The target is the pentacotripeptide-repeat region of a PRORP domain-containing protein from Amygdaloideae. Its site is a mostly helical surface that mixes charged side chains with nonpolar and aromatic ones.

Target sequence: MKLLRSSSNPWRGYAISRVFGALFYSTEVLPSSSSPPFELLHSRIWQIRNPRDSILPVLRQWRVEGGDVKQPELQGFIKRLRGYRRYCHALQISEWMSDEMKHVLRPGDIAVRLDLTSKVHGLEEAERYFDSIPESLKVVPVYGALLYCYAKHNCLEKAESVFEKMKELGFLKVPLCYNTMLNLYSQMGKHGKPLRM

The starting binder is a nanobody of 114 residues: QVQLQESGGGLVQAGGSLRLSCAASGSLSSNRSMGWYRQAPGKQREFVAISMRYGTLDAGSVKGRFTISRDNAKNTVYLQMNSLEPEDTAVYYCNVLNNNRQYWGQGTQVTVSA

In silico complex, binder last:
């Protein structure tokens, strides 16, 4: 007897083994990892209203309960939390995704973590995180996030250095980095005074 | 500390050209950036152009008409201003970024008559 290929439905094999299933019809094993509904996790995360309360216990308990959260779903939580300016919580998920779940991060995820690190912990911690990134992953979105961090903190010489490095690497392919620098120089003009002596 | 001396402003008719110069002296790092801002009457000071170690950047409003250049041996930045228009009338300020500090010149008046 040939089994039909089933995509990802753990229950499919149960019906196929009816001939075997007079023998083991019972139960191609009960689904051993029935996941709780994703909406429940979403609800638990959004019930945390105090920014000082960590969301990590919620995520860890979710795994204990047999729940799973795929990388796109975690990215969705991060995006929504950033939209509500819950940066500490967004960073907690970003760190959990890489450090505990060991997901393979894309450069966009790294860029988001860099931006969040600067918003939550400041520029020095963002610089340390950037230095920890493998060179093979320091591509356009990651350098762009670093440039933006320096620009928002009015760190002119560091922003110029990053911009020059991006030019060296061939990363200045889109207007965003130029517009970041133009805005930075515009802001500098508003606050400087002519030297009168 | 850094001292700046600007020159080259003046009165010119529309369509004309001017060349601004700004000589910098004092303790200058090799990575200094030198550039130009301008302030028209009643407006905020706006960025014009900057010369960084690896290149230049200019505002879109002056693109193709103004060219920034520098002479590293003289620590001097230049702004060649072509095809001048009355809206280019402003005080032009030299700006030097050195060791995370900005230095500004006193400004030179550029007046473009219709």
């Amino acid at each position: 007897m040939k089994l039909l290929r089933s995509s990802s439905n753990p229950w499919r094999g149960y019906a196929i083994s009816r001939v075997f299933g007079a023998l083991f019809y019972s139960t191609e094993v009960l689904p051993s990892s029935s996941s709780p509904p994703f909406e429940l996790l979403h609800s638990r995360i959004w019930q945390i209203r105090n920014p000082r309360d960590s969301i990590l216990p919620v995520l860890r308990q979710w795994r204990v309960e047999g729940g799973d959260v795929k990388q796109p779903e975690l990215q969705g939580f991060i995006k929504r939390l950033r939209g509500y300016r819950r940066y500490c919580h967004a960073l907690q998920i970003s760190e959990w995704m890489s450090d505990e779940m060991k997901h393979v991060l894309r450069p966009g995820d790294i860029a988001v973590r860099l931006d969040l690190t600067s918003k939550v912990h400041g520029l020095e911690e963002a610089e340390r995180y950037f230095d920890s990134i493998p060179e093979s992953l320091k591509v356009v979105p990651v350098y762009g996030a670093l440039l933006y961090c320096y620009a928002k903190h009015n760190c002119l010489e560091k922003a110029e250095s990053v911009f020059e490095k991006m030019k060296e690497l061939g990363f200045l392919k889109v207007p965003l980095c130029y517009n970041t620098m133009l805005n930075l120089y515009s802001q500098m003009g508003k606050h400087g005074k002519p030297l009168r002596m | 500390q850094v001292q700046l001396q600007e020159s080259g402003g003046g009165l010119v008719q529309a369509g004309g050209s001017l060349r601004l110069s700004c000589a910098a002296s004092g303790s200058l790092s090799s990575n200094r950036s030198m550039g130009w801002y301008r302030q028209a009457p009643g407006k905020q000071r706006e960025f014009v152009a900057i010369s960084m170690r690896y290149g230049t950047l200019d505002a879109g409003s002056v693109k193709g008409r103004f060219t920034i250049s520098r002479d590293n041996a003289k620590n001097t930045v230049y702004l060649q201003m072509n095809s001048l228009e009355p809206e280019d009338t402003a005080v032009y300020y030299c700006n030097v970024l050195n060791n995370n500090r900005q230095y500004w010149g006193q400004g030179t008046q550029v007046t473009v008559s219709a």

Numbering runs sequentially along each chain rather than by an antibody scheme. The site spans target residues 156 to 196, and all lower numbers below belong to the binder. Every structure and outcome here is a computed prediction, untested by experiment.

At the start, framework residues Tyr37 and Phe47 lie against the target's Tyr185, while the CDR loops reach Glu157, Glu160 and Glu164. Each round makes one or more swaps in the running best, initially this design, and is compared with it.

The first round puts serine in place of Ile50 and tyrosine in place of Leu57. The predicted grip is greatly loosened. Both original CDR2 side chains touch Tyr185, and Leu57 also meets Tyr178 and Leu182. The variant has no reliable pose, so lost nonpolar surface at 50 and added bulk at 57 are only possible causes.

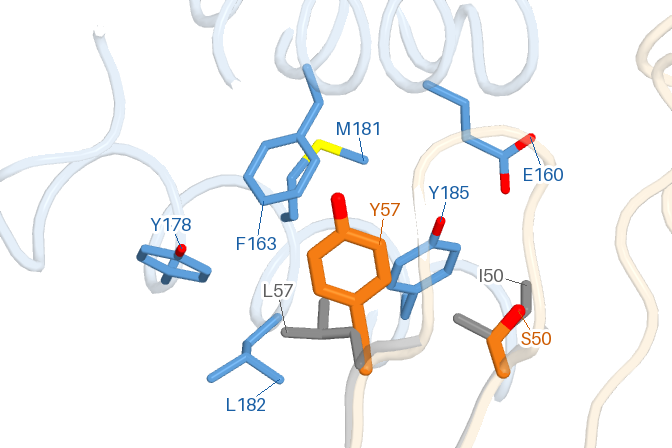
Tyr57 and Ser50, laid onto the earlier pose near Tyr178, Leu182 and Tyr185, with old side chains gray, new ones orange and target residues blue. Here and below, any dashes link polar atoms that lie close in one sampled model; the text counts only contacts that most of the models share.

With tyrosine in place of Gly55 and glycine in place of Leu57, the complex is likely far looser. Gly55 only grazes Lys167, whereas glycine at 57 removes a whole side chain from a hydrophobic patch. No dependable pose emerges to separate the effects.

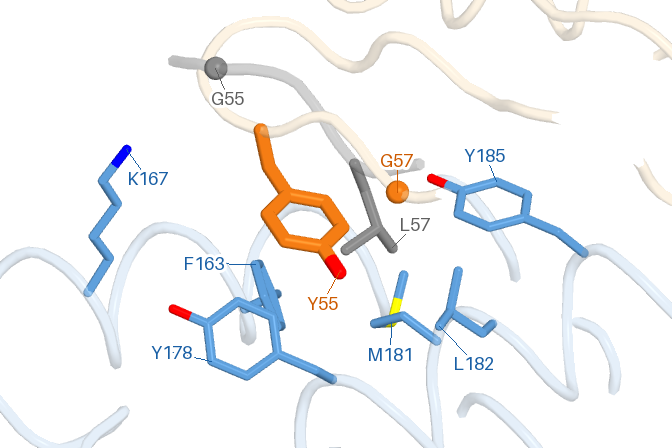
Tyr55 and Gly57 with the target's Phe163, Lys167, Tyr178 and Tyr185.

Taken on its own, leucine in place of Ser33 appears to disfavor predicted binding strongly. This CDR1 serine hydrogen-bonds to Glu160. The new pose is uncertain, but leucine is larger and has no hydroxyl to offer the carboxylate, which plausibly explains the loss.

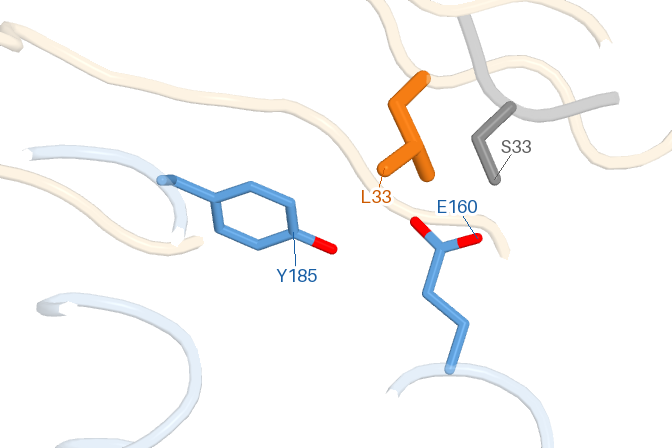
Leucine in place of Ser33, with the target's Glu160 and Tyr185.

Under leucine in place of Ile50 and glutamine in place of Asn99, the interface is expected to become much weaker. Ile50 rests against Tyr185, and Asn99 in CDR3 bonds to Glu157 through its backbone. Both swaps are conservative, yet the binder cannot be placed with confidence, and the old contacts do not say why.

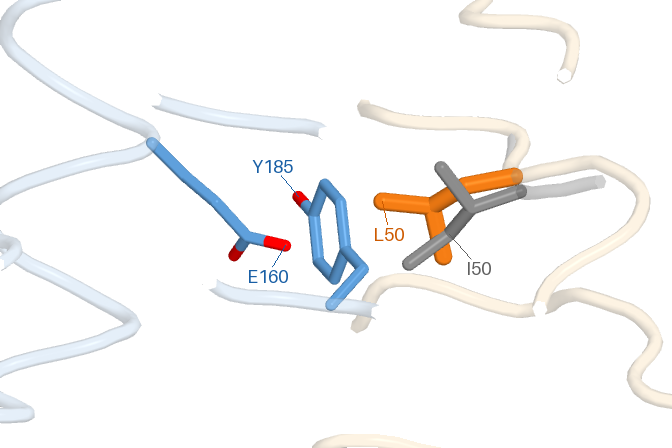
Leucine in place of Ile50, with the target's Glu160 and Tyr185.

The next round brings alanine in place of Ser33 and phenylalanine in place of Leu57. The modelled grip is loosened. Alanine lacks the hydroxyl that meets Glu160, and a rigid ring may fit poorly where leucine sat. With the pose in doubt, either could be responsible.

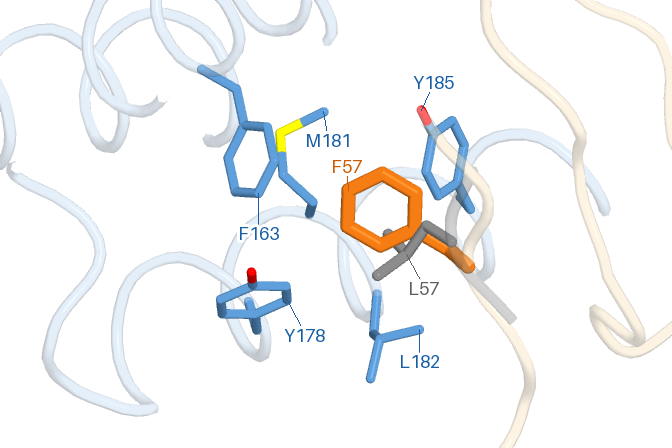
Phenylalanine in place of Leu57, with the target's Tyr178, Leu182 and Tyr185.

A complex bearing asparagine in place of Tyr54, proline in place of Leu57 and valine in place of Asp58 is likely far looser. Tyr54 lies against Glu164 and bonds through its backbone to Lys167, while Asp58 just brushes Leu182. Removing a ring and constraining the backbone may disturb CDR2, though no trustworthy pose shows this.

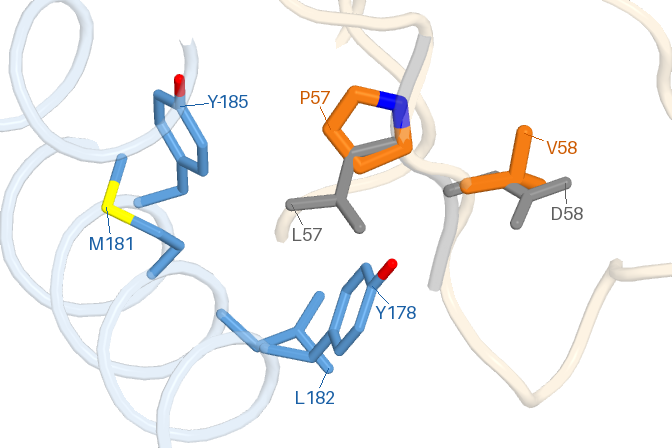
Pro57 and Val58, laid onto the earlier pose near the target's Tyr178, Leu182 and Tyr185.

By itself, phenylalanine in place of Leu97 appears to favor predicted binding. The leucine in CDR3 touches Leu156, and the ring keeps that contact while reaching Tyr185 and Met188, probably filling this nonpolar space more fully. Elsewhere, hydrogen bonds form from Tyr54 to Glu164, Asn100 to Glu157 and Gln102 to the Met188 backbone, although Gln44 leaves Lys190. This variant becomes the running best.

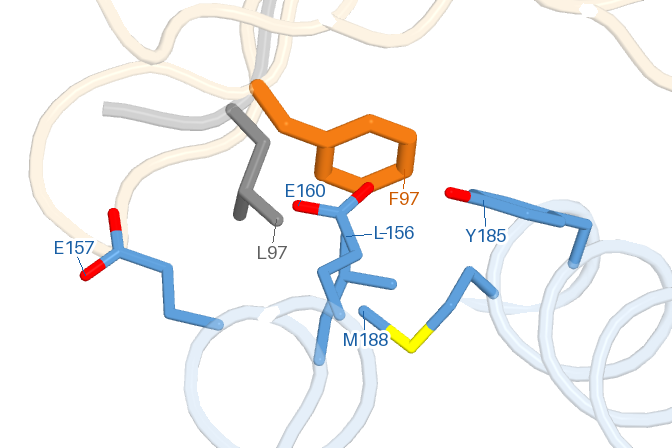
Phenylalanine in place of Leu97, with the target's Leu156, Tyr185 and Met188.

Under tyrosine in place of Arg53 and glutamine in place of Asn98, the interface is expected to become weaker. Tyr53 bonds to Glu164, which arginine only skimmed, and position 98 stays marginal to Glu157. However, Phe97 shifts from Tyr185 toward Glu157, and Asn100 loses its recently gained bond. A new hydrogen bond is thus no guarantee of a net gain.

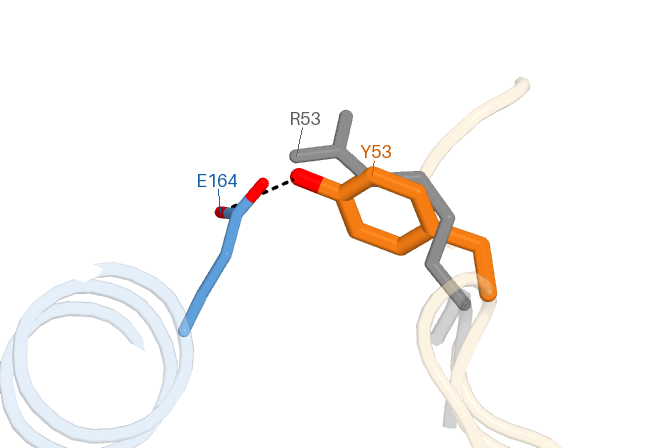
Tyrosine in place of Arg53, with the target's Glu164.

The binder is next altered by tyrosine in place of Arg53 alone. Its predicted grip is greatly loosened, and no convincing pose remains. Losing a positive charge near Glu164 may matter in this version of the loop, but the faint original contact hardly explains so large a drop.

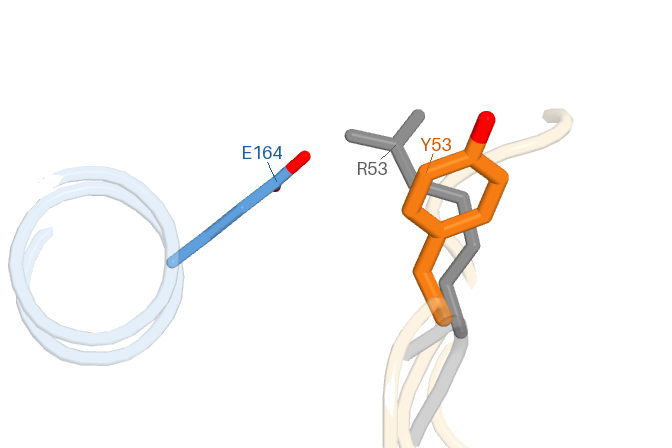
The single swap of tyrosine for Arg53, with the target's Glu164.

With tyrosine in place of Arg53, serine in place of Gly55 and glutamine in place of Asn98, the complex is likely tighter. Gly55 had no lasting contact, but serine bonds to Glu164 through both backbone and hydroxyl. Tyr53 stays peripheral, Gln98 makes no stable contact, and Met52 moves from Tyr185 toward Glu160 and Glu164. Only Ser55 distinguishes this variant from the earlier Tyr53 and Gln98 pair, so it earns the credit in this setting, probably by anchoring CDR2 to the carboxylate. All three swaps carry forward.

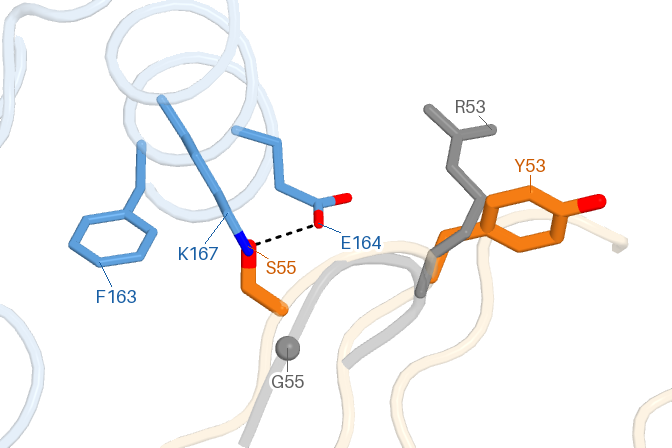
Ser55 and Tyr53 with the target's Phe163, Glu164 and Lys167.

Taken together, phenylalanine in place of Tyr53 and isoleucine in place of Leu57 appear neutral for predicted binding. Phe53 bonds to Glu164 through its backbone, which needs no hydroxyl. Ile57 retains leucine's current partners, Phe163, Tyr178 and Leu182, and adds Met181 and Tyr185. An aliphatic side chain of the same size seems acceptable, and the running best stays.

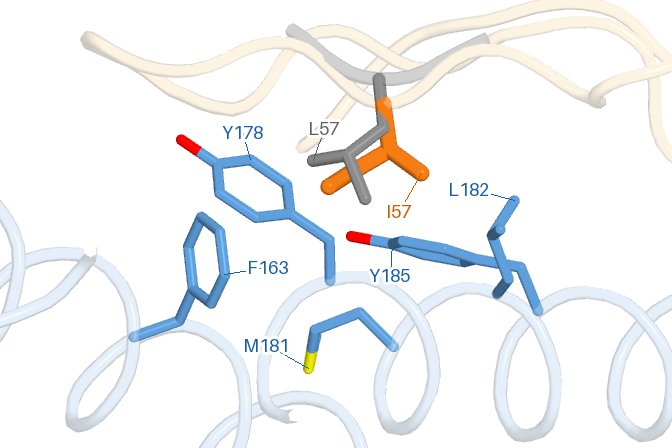
Isoleucine in place of Leu57, with the target's Phe163, Tyr178, Met181, Leu182 and Tyr185.

Under proline in place of Asn31 and arginine in place of Asp58, the interface is expected to become stronger. Position 31 holds no lasting contact before or after, and 58 remains at the fringe of Leu182, though Ser55 now nestles against Glu164. The contacts explain little, and a stiffer CDR1 or a better charge match is conjecture. Both swaps join the running best.

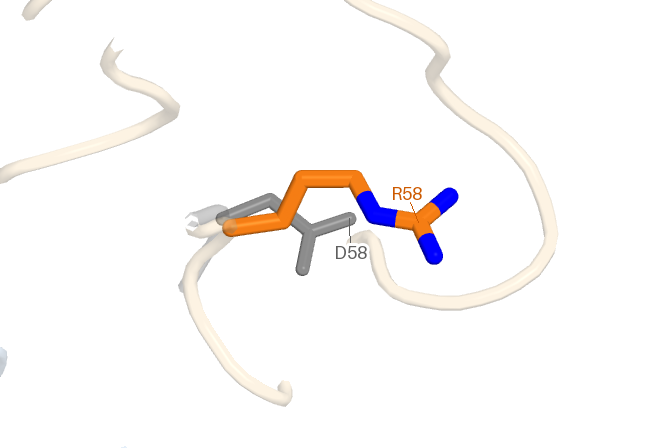
Arginine in place of Asp58, with no target residue near enough to draw.

Another round introduces tyrosine in place of Ser33, histidine in place of Phe97 and threonine in place of Asn100. The modelled grip is loosened. Tyr33 leans on Glu160 without serine's bond. His97 bonds to Glu160 and keeps Leu156, but gives up Glu157 and Met188, while Thr100 preserves the backbone bond to Glu157. Ser55 loses its bonds to Glu164 and Tyr54 its bond to Lys167, suggesting that the disturbance spreads to CDR2.

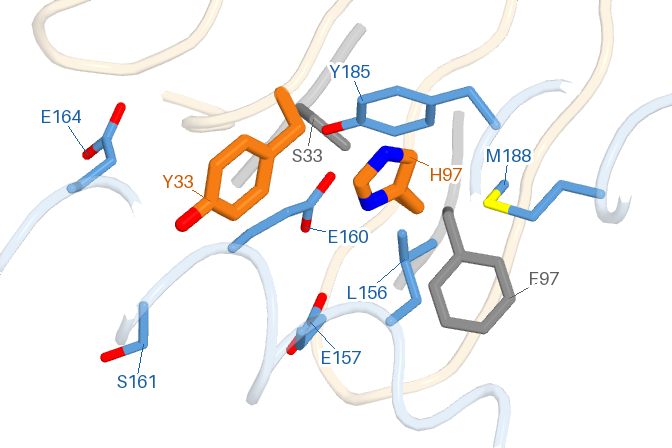
His97 and Tyr33 with the target's Leu156, Glu157, Glu160 and Met188.

The complex bearing tryptophan in place of Leu57 is likely far looser. The indole touches all of leucine's partners and Tyr185 besides, yet Ser33 loses its bond to Glu160, and Met52 parts from Phe163 and Glu164. The large ring probably wins its own contacts by displacing the rest of the binder.

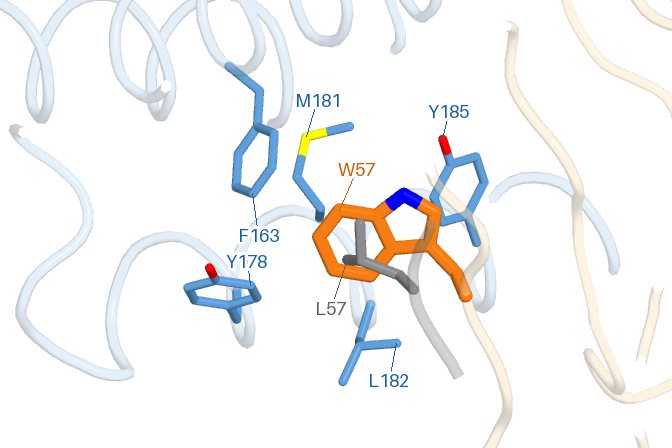
Tryptophan in place of Leu57, with the target's Phe163, Tyr178, Met181, Leu182 and Tyr185.

Taken together, tyrosine in place of Leu57 and aspartate in place of Ala59 appear to disfavor predicted binding strongly. Leu57 sits in the hydrophobic patch, and Ala59 only skims Leu182. The pose is unresolved, but a ring at 57 may again crowd the patch, and a charge beside it may be unwelcome.

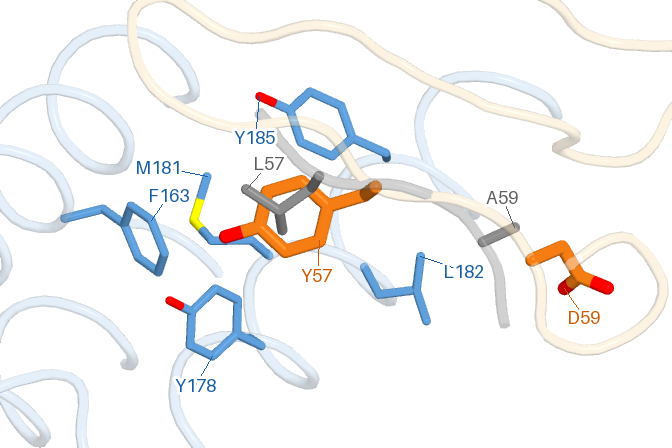
Tyr57 and Asp59 with the target's Phe163, Tyr178, Leu182 and Tyr185.

Under glutamate in place of Arg32, tryptophan in place of Tyr54 and arginine in place of Gln102, the interface is expected to become much weaker. Arg32 lies against Glu157 and Glu160, so charge reversal invites repulsion. Tyr54 engages Glu164 and Lys167, and Gln102 engages Met188. Without a credible pose, no single swap can be blamed.

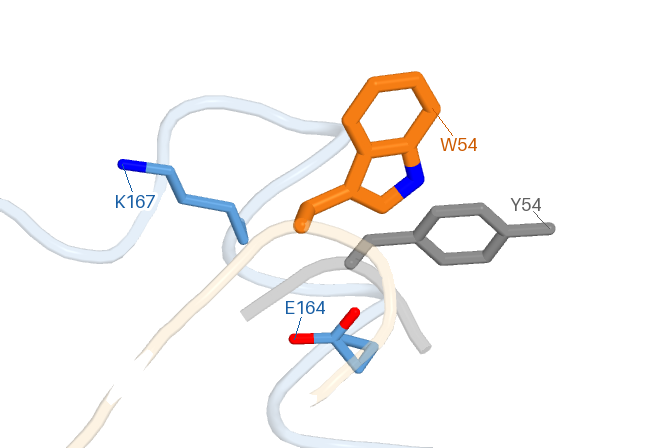
Tryptophan in place of Tyr54, with the target's Glu164 and Lys167.

The binder next receives leucine in place of Ile50, methionine in place of Leu57 and lysine in place of Phe97. Its predicted grip is loosened. Leu50 still meets Tyr185, Met57 trades Phe163 for Tyr185, and Lys97 keeps Leu156 and Met188 while trading Glu157 for Tyr185. Flexible chains may fill these spaces less snugly, and lysine brings a charge among nonpolar neighbors.

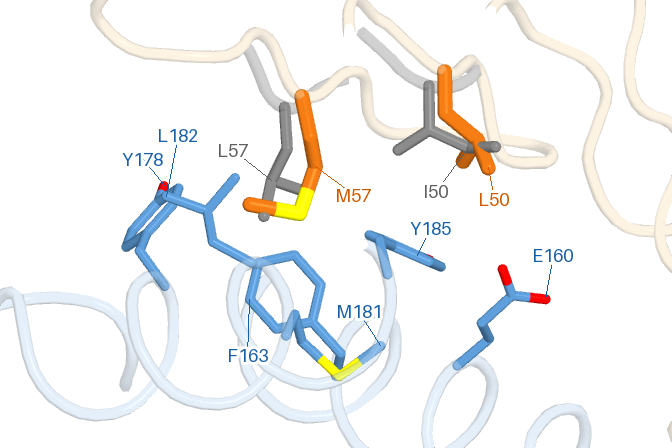
Met57 and Leu50 with the target's Phe163, Tyr178, Leu182 and Tyr185.

With leucine in place of Arg32, asparagine in place of Leu57 and lysine in place of Phe97, the complex is likely far looser. The swaps remove a positive charge beside Glu157 and Glu160 and put polar groups into two hydrophobic contacts. Any of these could contribute, as the binder has no well-defined placement.

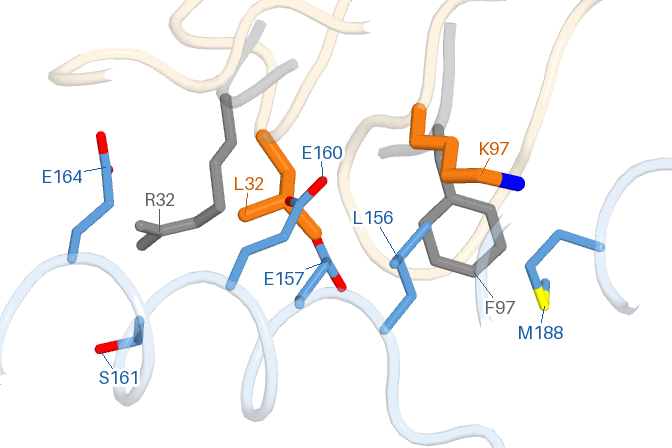
Leu32 and Lys97, laid onto the earlier pose near the target's Leu156, Glu157, Glu160 and Met188.

The best design overall carries Pro31, Tyr53, Ser55, Arg58, Phe97 and Gln98. Its interface is modelled with confidence, and it is predicted to bind far better than the starting nanobody.

Final sequence: QVQLQESGGGLVQAGGSLRLSCAASGSLSSPRSMGWYRQAPGKQREFVAISMYYSTLRAGSVKGRFTISRDNAKNTVYLQMNSLEPEDTAVYYCNVFQNNRQYWGQGTQVTVSA

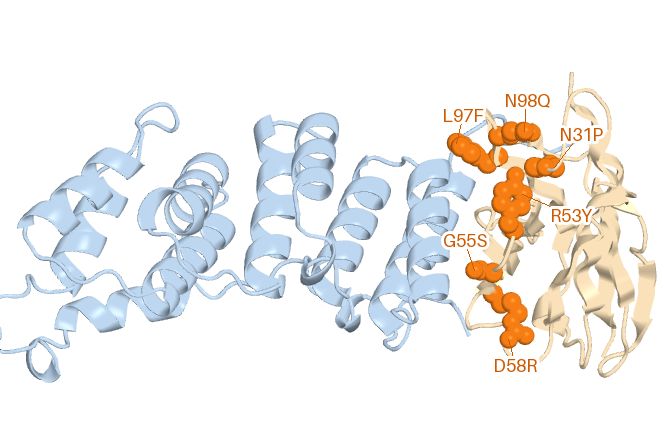
The whole final complex, with the target pale blue, the binder pale orange and the side chains that differ from the start as orange spheres.

For this target, the predictions favor polar partners along the acidic stretch: serine at 33 for Glu160, serine at 55 and the CDR2 backbone for Glu164, and the backbone of 99 and 100 for Glu157. Arg32 seems worth keeping beside these acids, though it is never changed alone. The nonpolar surface suits phenylalanine at 97, against Leu156 and Met188, and leucine or isoleucine at 57, against Phe163, Tyr178, Met181 and Leu182. Tyr37, Phe47 and Ile50 cover Tyr185, and of these the two framework residues go untested.

The predictions argue against large rings at 57, losing the small hydroxyl side chain at 33, and tyrosine at 53 without Ser55. Less firmly, since those swaps come in groups, they discourage polar residues at 57 or 97. They favor side chains that fit their own patch while leaving the neighboring hydrogen bonds intact.